Client: The target is a bacteriocin immunity protein from Lactiplantibacillus. What is its binding site like?

Consultant: It is mostly helical, with an adjoining loop, and an 87-residue minibinder lays four strands across it. All structures and binding outcomes here are computed predictions, not measurements.

Client: The target sequence is: MCNVKSEVQGIIQDLYQELAPTAANQEIRAALLKAHQQLKQAPQLDHALIKRLTNDVTYNIFTKQLRLTPTENLLVSELLSVSHRLSA

The starting binder, our first template, is: NNAFLAALRAKVAEADREGMSELKHEVIKGGRPHTVHLNIIRDEKRKLLRANGMLQLIADGSDHVVYTAHAKTPKDLVAKILDELGL

Backbone model:
């Protein structure tokens, strides 16, 4: 079943769209774009890629003290939740 | 870690009332000081409270673990966050 891959792709696309193209968001937006392109090219969902993505996004949010909107925080939560499910 | 627990309870309650809150707090885990980073939100669509977080070793900031938790009530979310942190 490929519903999880489609779910992850949707979350990545939505989060990329929600994050303003500012210098503060540049590293996160670049990580999301890279993950999007890698998922498009792969025949199967790469669990390690998703785990690395979620770690990078979360690390940048907290170390750069980014103030996310409620919508952005929800999308991050959904991404972390998928990553957690993939690790089970 | 009594101070952390009091702060955590307060911030979870704040998110429940206001829709969102943030916490940055020191804890001791495994004899080592860590920073707990949390963003806590109310998911109105699913009627849940959610937390996104990172537990970061103070001595080496690249040594970190990310986590997420959700629950229907503030009390249950606090319990799940403690479980995720191993506290």
């Amino acid at each position: 079943m490929c519903n999880v891959k489609s779910e992850v792709q949707g979350i990545i696309q939505d989060l990329y769209q929600e994050l303003a193209p500012t210098a503060a968001n540049q590293e996160i937006r670049a990580a999301l774009l890279k993950a999007h392109q890698q998922l498009k090219q792969a025949p199967q969902l790469d669990h390690a890629l998703i785990k690395r993505l979620t770690n990078d996004v979360t690390y940048n949010i907290f170390t750069k003290q980014l103030r996310l909107t409620p919508t952005e925080n929800l999308l991050v939560s959904e991404l972390l939740s998928v990553s957690h499910r993939l690790s089970a | 870690n009594n101070a952390f627990l009091a702060a955590l309870r307060a911030k979870v309650a704040e998110a429940d009332r206001e829709g969102m809150s943030e916490l940055k707090h020191e804890v001791i885990k495994g004899g080592r000081p860590h920073t707990v980073h949390l963003n806590i939100i109310r998911d109105e669509k699913r009627k849940l409270l959610r937390a996104n977080g990172m537990l970061q070793l103070i001595a080496d900031g690249s040594d970190h673990v990310v986590y997420t938790a959700h629950a229907k009530t503030p009390k249950d979310l606090v319990a799940k966050i403690l479980d995720e942190l191993g506290l």

Binder Asp43, on strand 2, rests against target Leu74. Does Asp43→Pro enhance affinity?

Consultant: No, predicted affinity is greatly diminished, and no reliable bound arrangement emerges. Proline lacks a backbone amide hydrogen and probably disrupts the strand. The template changes only when a step improves on it.

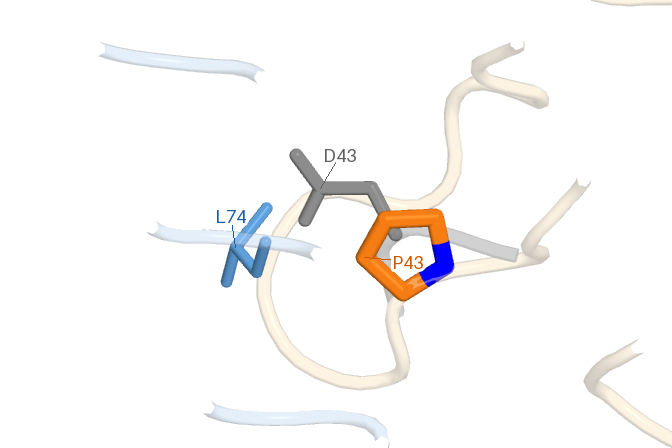
Asp43→Pro overlaid on the template's pose near target Leu74, with the old side chain gray, the new orange and the target residue blue. Dashes in these pictures mark polar contacts in a single prediction; some don't hold up in repeat predictions, and the text doesn't count them.

Client: Binder Tyr67, on strand 4, only grazes target Leu80. Any binding benefit from Tyr67→Phe?

Consultant: Yes, a large predicted benefit, and this becomes the template. Phe67 is just as peripheral, but binder His64 and Thr68 gain hydrogen bonds to target Asn55 and Ser77, respectively. Removing the hydroxyl may help the strand settle.

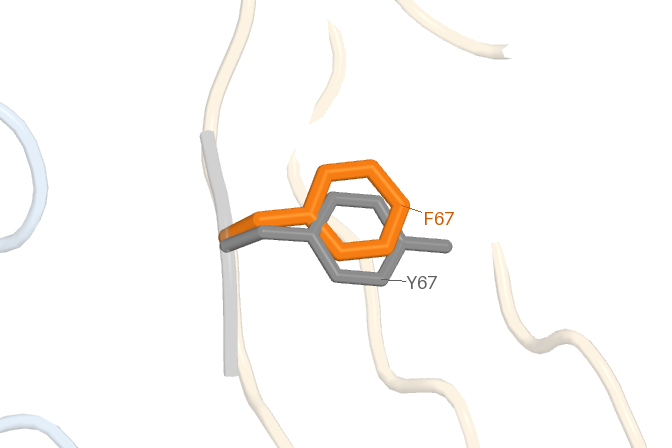
Tyr67→Phe, with no target residue near enough to draw.

Client: Binder Met54, on strand 3, lies against target Tyr59 and Phe62. What happens to binding with Met54→Glu?

Consultant: It likely drops sharply, leaving no convincing complex. Burying a charge against those aromatic rings is probably costly.

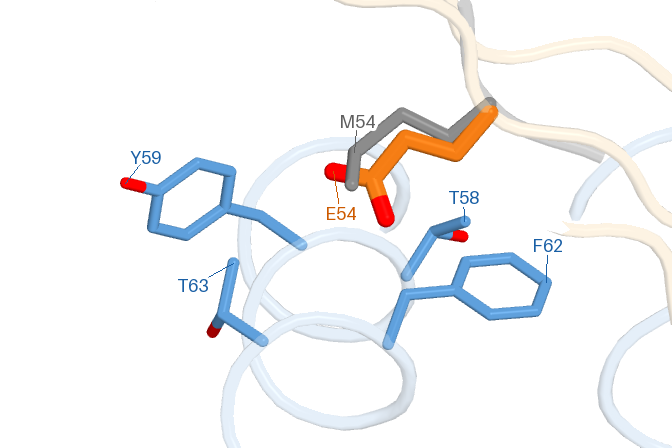
Met54→Glu overlaid on the template's pose, with target Thr58, Tyr59, Phe62 and Thr63.

Client: Binder Val66, on strand 4, meets target Thr58 and Leu80. Is binding preserved, improved or reduced following Val66→Leu?

Consultant: Reduced, in the prediction. Leucine keeps both partners and reaches target Asn55, but other contacts vanish, including binder Arg46's salt bridge to target Glu78. The extra bulk may shift the sheet.

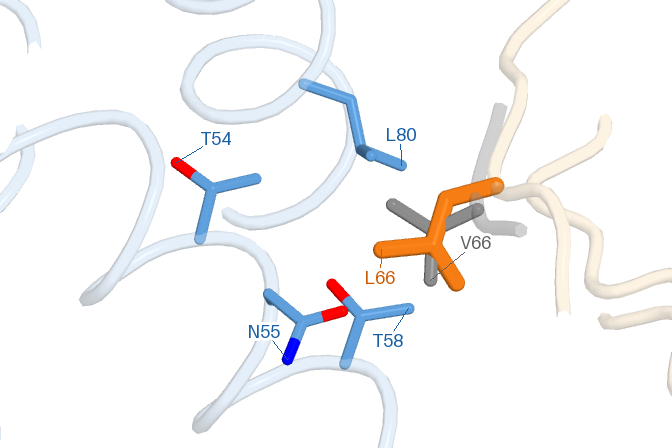
Val66→Leu beside target Thr54, Asn55, Thr58 and Leu80.

Client: Binder Lys24, on strand 1, just brushes target Gln65. Does Lys24→Gln show enhanced affinity over the template?

Consultant: No, predicted affinity is comparable. Glutamine makes the same glancing contact, so the charge seems unimportant here.

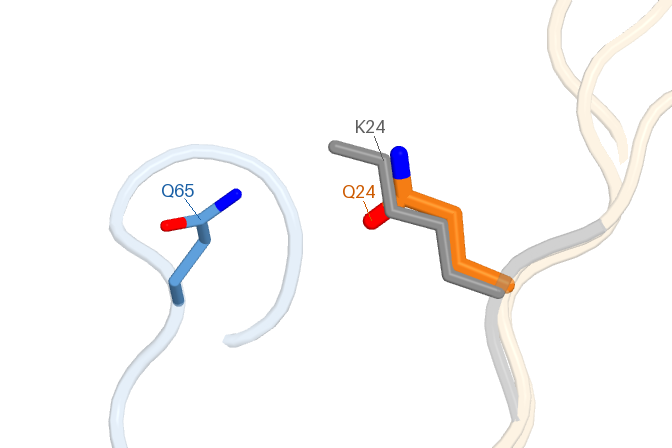
Lys24→Gln beside target Gln65.

Client: Back at binder Val66, against target Thr58 and Leu80, is there any benefit from Val66→Tyr?

Consultant: None. It's a severe predicted liability, with no dependable docking. Taken with leucine, this suggests the spot suits a compact, strand-favoring side chain.

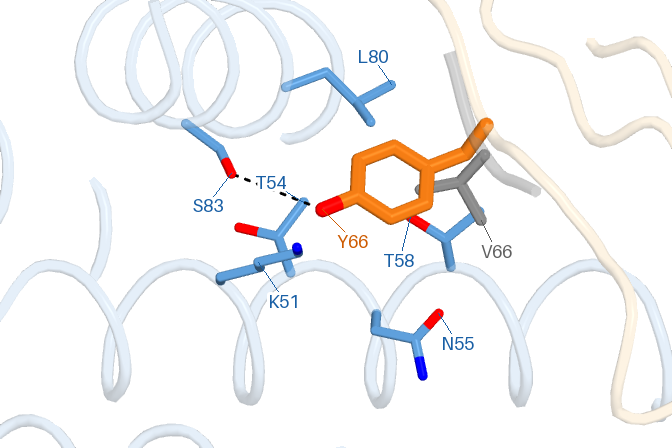
Val66→Tyr among target residues including Asn55, Thr58 and Leu80.

Client: Binder Thr68, on strand 4, hydrogen-bonds to target Ser77 and touches Leu80 and Ser81. What happens with Thr68→Ser?

Consultant: Binding likely stays put. Serine keeps only the Leu80 contact, but binder Asn52 gains a hydrogen bond to target Ser77, which may compensate.

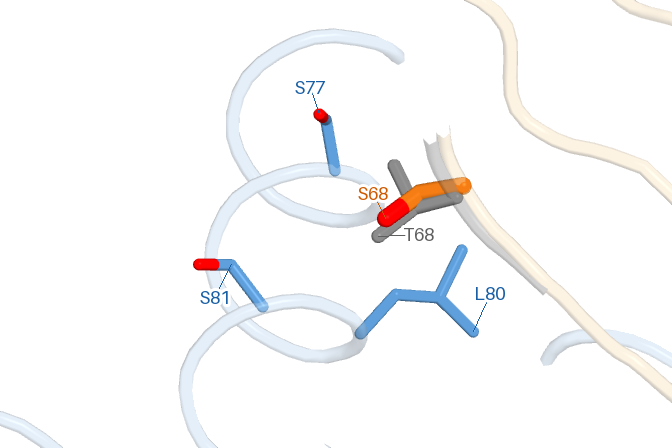
Thr68→Ser with target Ser77, Leu80 and Ser81.

Client: Binder His37, on strand 2, leans on target Phe62. Is binding preserved, improved or reduced following His37→Ser?

Consultant: Preserved, as modelled. Serine still touches Phe62, so a ring appears unnecessary here.

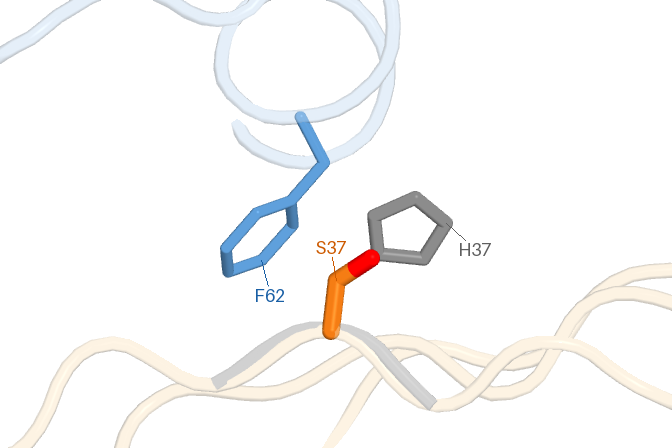
His37→Ser beside target Phe62.

Client: Binder His64, on strand 4, contacts target Asn55 and Tyr59, hydrogen-bonding to the former. Does His64→Asn enhance affinity?

Consultant: No, predicted affinity is diminished. Asparagine loses Asn55 and scarcely reaches Tyr59, probably because it offers less surface than the ring.

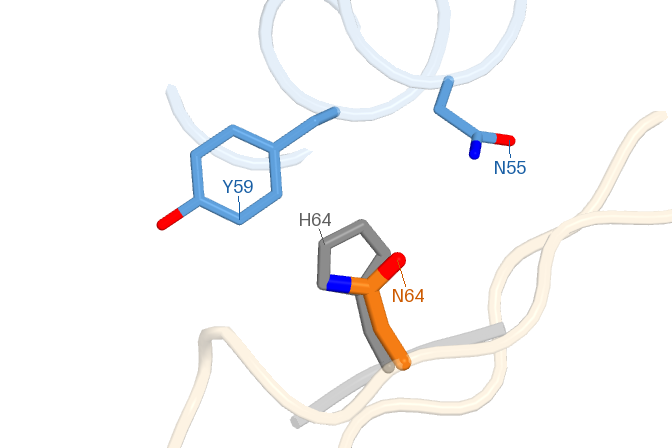
His64→Asn with target Asn55 and Tyr59.

Client: From that same histidine against target Asn55 and Tyr59, any benefit from His64→Leu?

Consultant: None. It's a major predicted liability. Leucine holds no lasting contact with the target, suggesting that a branched, greasy group cannot stand in for a flat one.

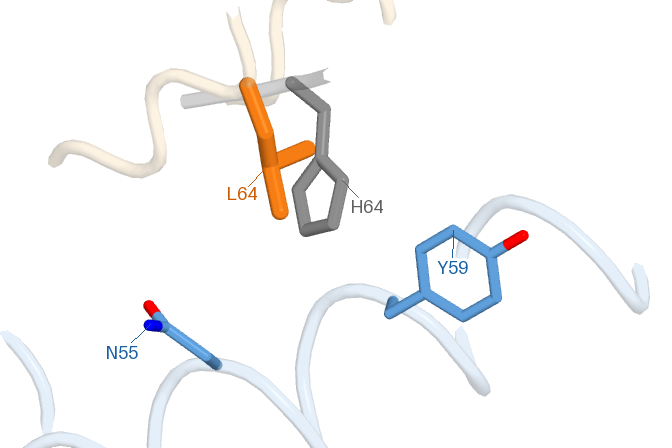
His64→Leu with target Asn55 and Tyr59.

Client: Binder Met20, on strand 1, sits against target Pro70. What happens to binding with Met20→Gln?

Consultant: It likely goes up, and the swap joins the template. Glutamine keeps the Pro70 contact and hydrogen-bonds to the backbone of target Leu68. Loops often leave backbone groups free for an amide to pair with, which plausibly explains the gain.

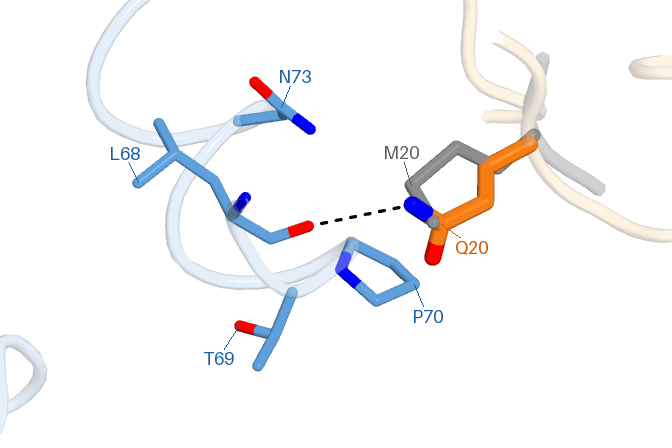
Met20→Gln with target Leu68, Thr69, Pro70 and Asn73.

Client: Binder Glu22, on strand 1, forms a salt bridge with target Arg67. Is binding preserved, improved or reduced following Glu22→Phe?

Consultant: Predicted binding is preserved. The ring lies against Arg67, perhaps making up for the lost charge pair.

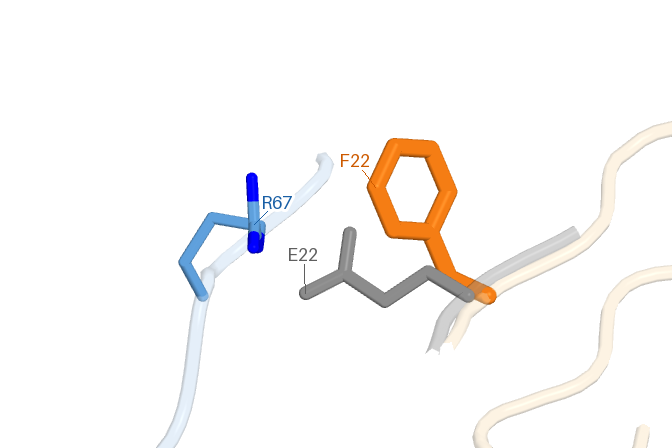
Glu22→Phe beside target Arg67.

Client: Binder His64 still engages target Asn55 and Tyr59. Does His64→Phe enhance affinity?

Consultant: No, computed affinity is comparable, so the template keeps histidine. Phenylalanine touches both partners without the hydrogen bond. Given asparagine and leucine, a flat ring seems to be what counts.

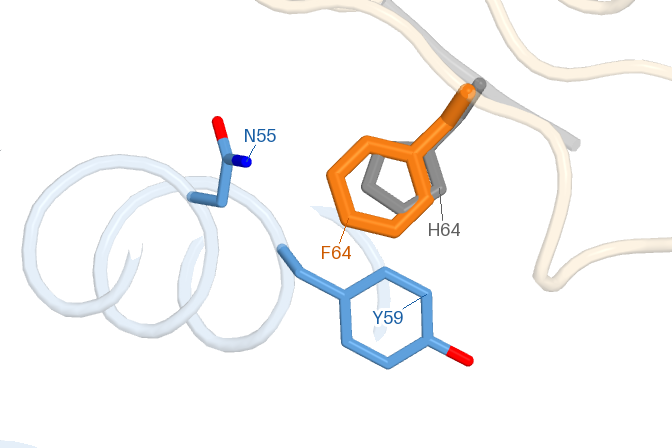
His64→Phe with target Asn55 and Tyr59.

Client: Returning to binder Asp43, against target Leu74, any benefit from Asp43→Arg?

Consultant: None. It's a predicted liability. Arginine still meets Leu74, and binder Arg50 gains a hydrogen bond to target Ser77, but binder Arg46 loses its bridge to target Glu78. Another positive charge near those arginines may unsettle the binder's loop.

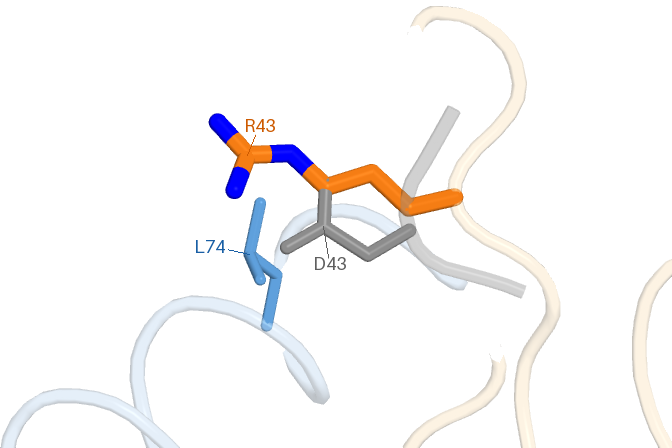
Asp43→Arg beside target Leu74.

Client: Binder Gln20 engages target Leu68 and Pro70, binder Glu22 pairs with target Arg67, and binder Phe67 skims target Leu80. What happens with Gln20→Ile/Glu22→Arg/Phe67→Gln?

Consultant: Binding likely falls steeply, with no credible complex. Isoleucine cannot make glutamine's hydrogen bond, arginine may repel target Arg67, and losing the ring may loosen strand 4. This step cannot separate those effects.

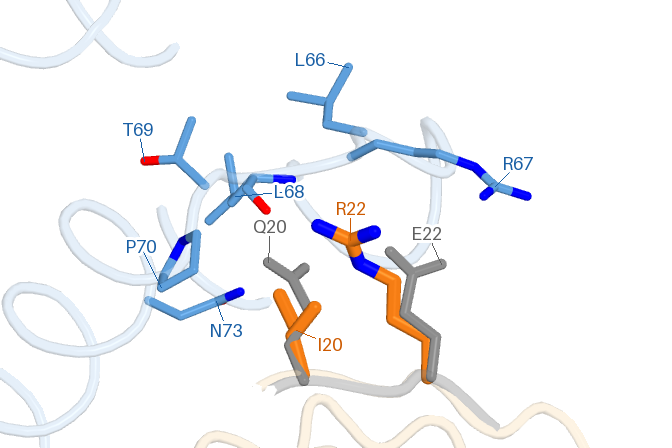
Gln20→Ile/Glu22→Arg overlaid on the template's pose, with target residues including Arg67, Leu68 and Pro70.

Client: Binder Arg50, on strand 3, lightly touches target Leu74 and Ser77. Binder Glu22 pairs with target Arg67, and binder His64 meets target Asn55 and Tyr59. Is binding preserved, improved or reduced following Glu22→Asp/Arg50→Leu/His64→Phe?

Consultant: Improved, by prediction, and all three swaps enter the template. Asp22 has no stable target contact, Leu50 settles against target Ser77, and Phe64 keeps histidine's partners. Binder Ile41 also reaches target Pro70. Since His64→Phe alone is neutral, closer packing around Leu50 is a plausible contributor, but no step isolates it.

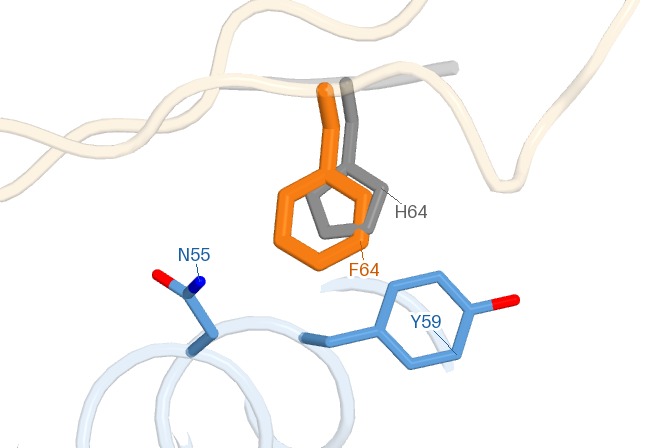
His64→Phe from the combined step, with target Asn55 and Tyr59.

Client: Three binder residues make only faint contact: loop residue Arg46 with target Leu74, strand 3's Gln56 with target Tyr59 and Thr63, and Phe67 with target Leu80. Does Arg46→Glu/Gln56→Ile/Phe67→His enhance affinity?

Consultant: No, predicted affinity is greatly diminished, and the binder's placement becomes uncertain. Such faint contacts don't explain it. Both combinations that make position 67 more polar fare badly, though their other swaps could be responsible.

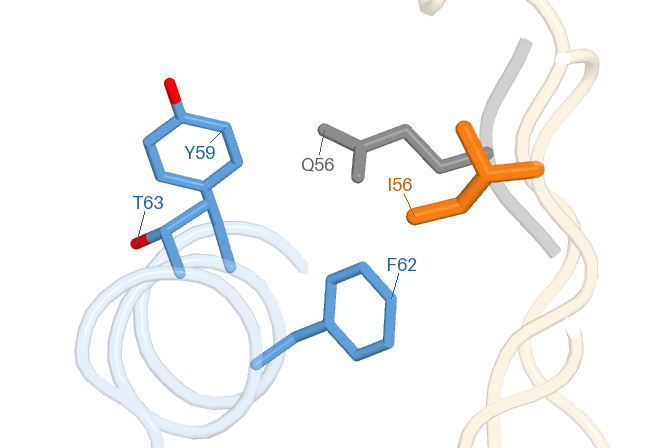
Gln56→Ile with target Tyr59, Phe62 and Thr63.

Client: Which design ranks best overall?

Consultant: The one carrying Met20→Gln/Glu22→Asp/Arg50→Leu/His64→Phe/Tyr67→Phe. Its predicted binding is far better than the start's, and its interface is modelled with confidence. Its sequence is: NNAFLAALRAKVAEADREGQSDLKHEVIKGGRPHTVHLNIIRDEKRKLLLANGMLQLIADGSDFVVFTAHAKTPKDLVAKILDELGL

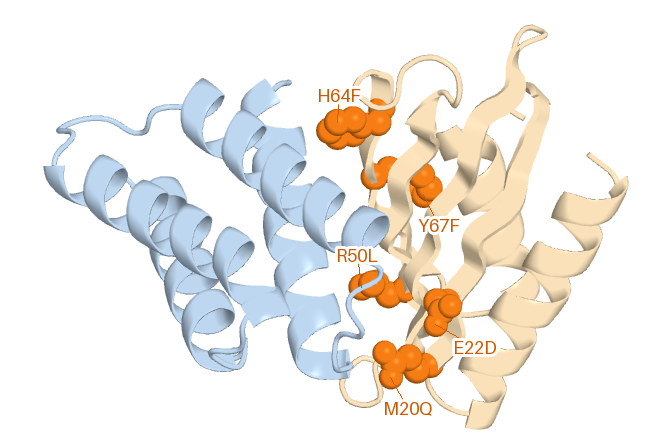
The final complex, with the target pale blue, the binder pale orange and side chains that differ from the start as orange spheres.

Client: So what does this target want from a binder?

Consultant: The predictions favor a sheet fitted closely to its helices. On the binder, that means nonpolar Met54 against target Tyr59 and Phe62, a flat ring at 64 against target Asn55 and Tyr59, and compact Val66 against target Thr58 and Leu80. They also favor an amide at binder position 20 to reach the backbone of target Leu68, and phenylalanine at binder position 67, whose effect seems indirect.

Binder Ile41 and Leu50 add nonpolar packing, while binder Asn39 and Asn52 hydrogen-bond to target Asn73, though no step tests these individually. Binder positions 22, 24, 37 and 68 each tolerate the single swap tried. The predictions disfavor proline or arginine at 43, a negative charge at 54, asparagine or leucine at 64, and added bulk at 66.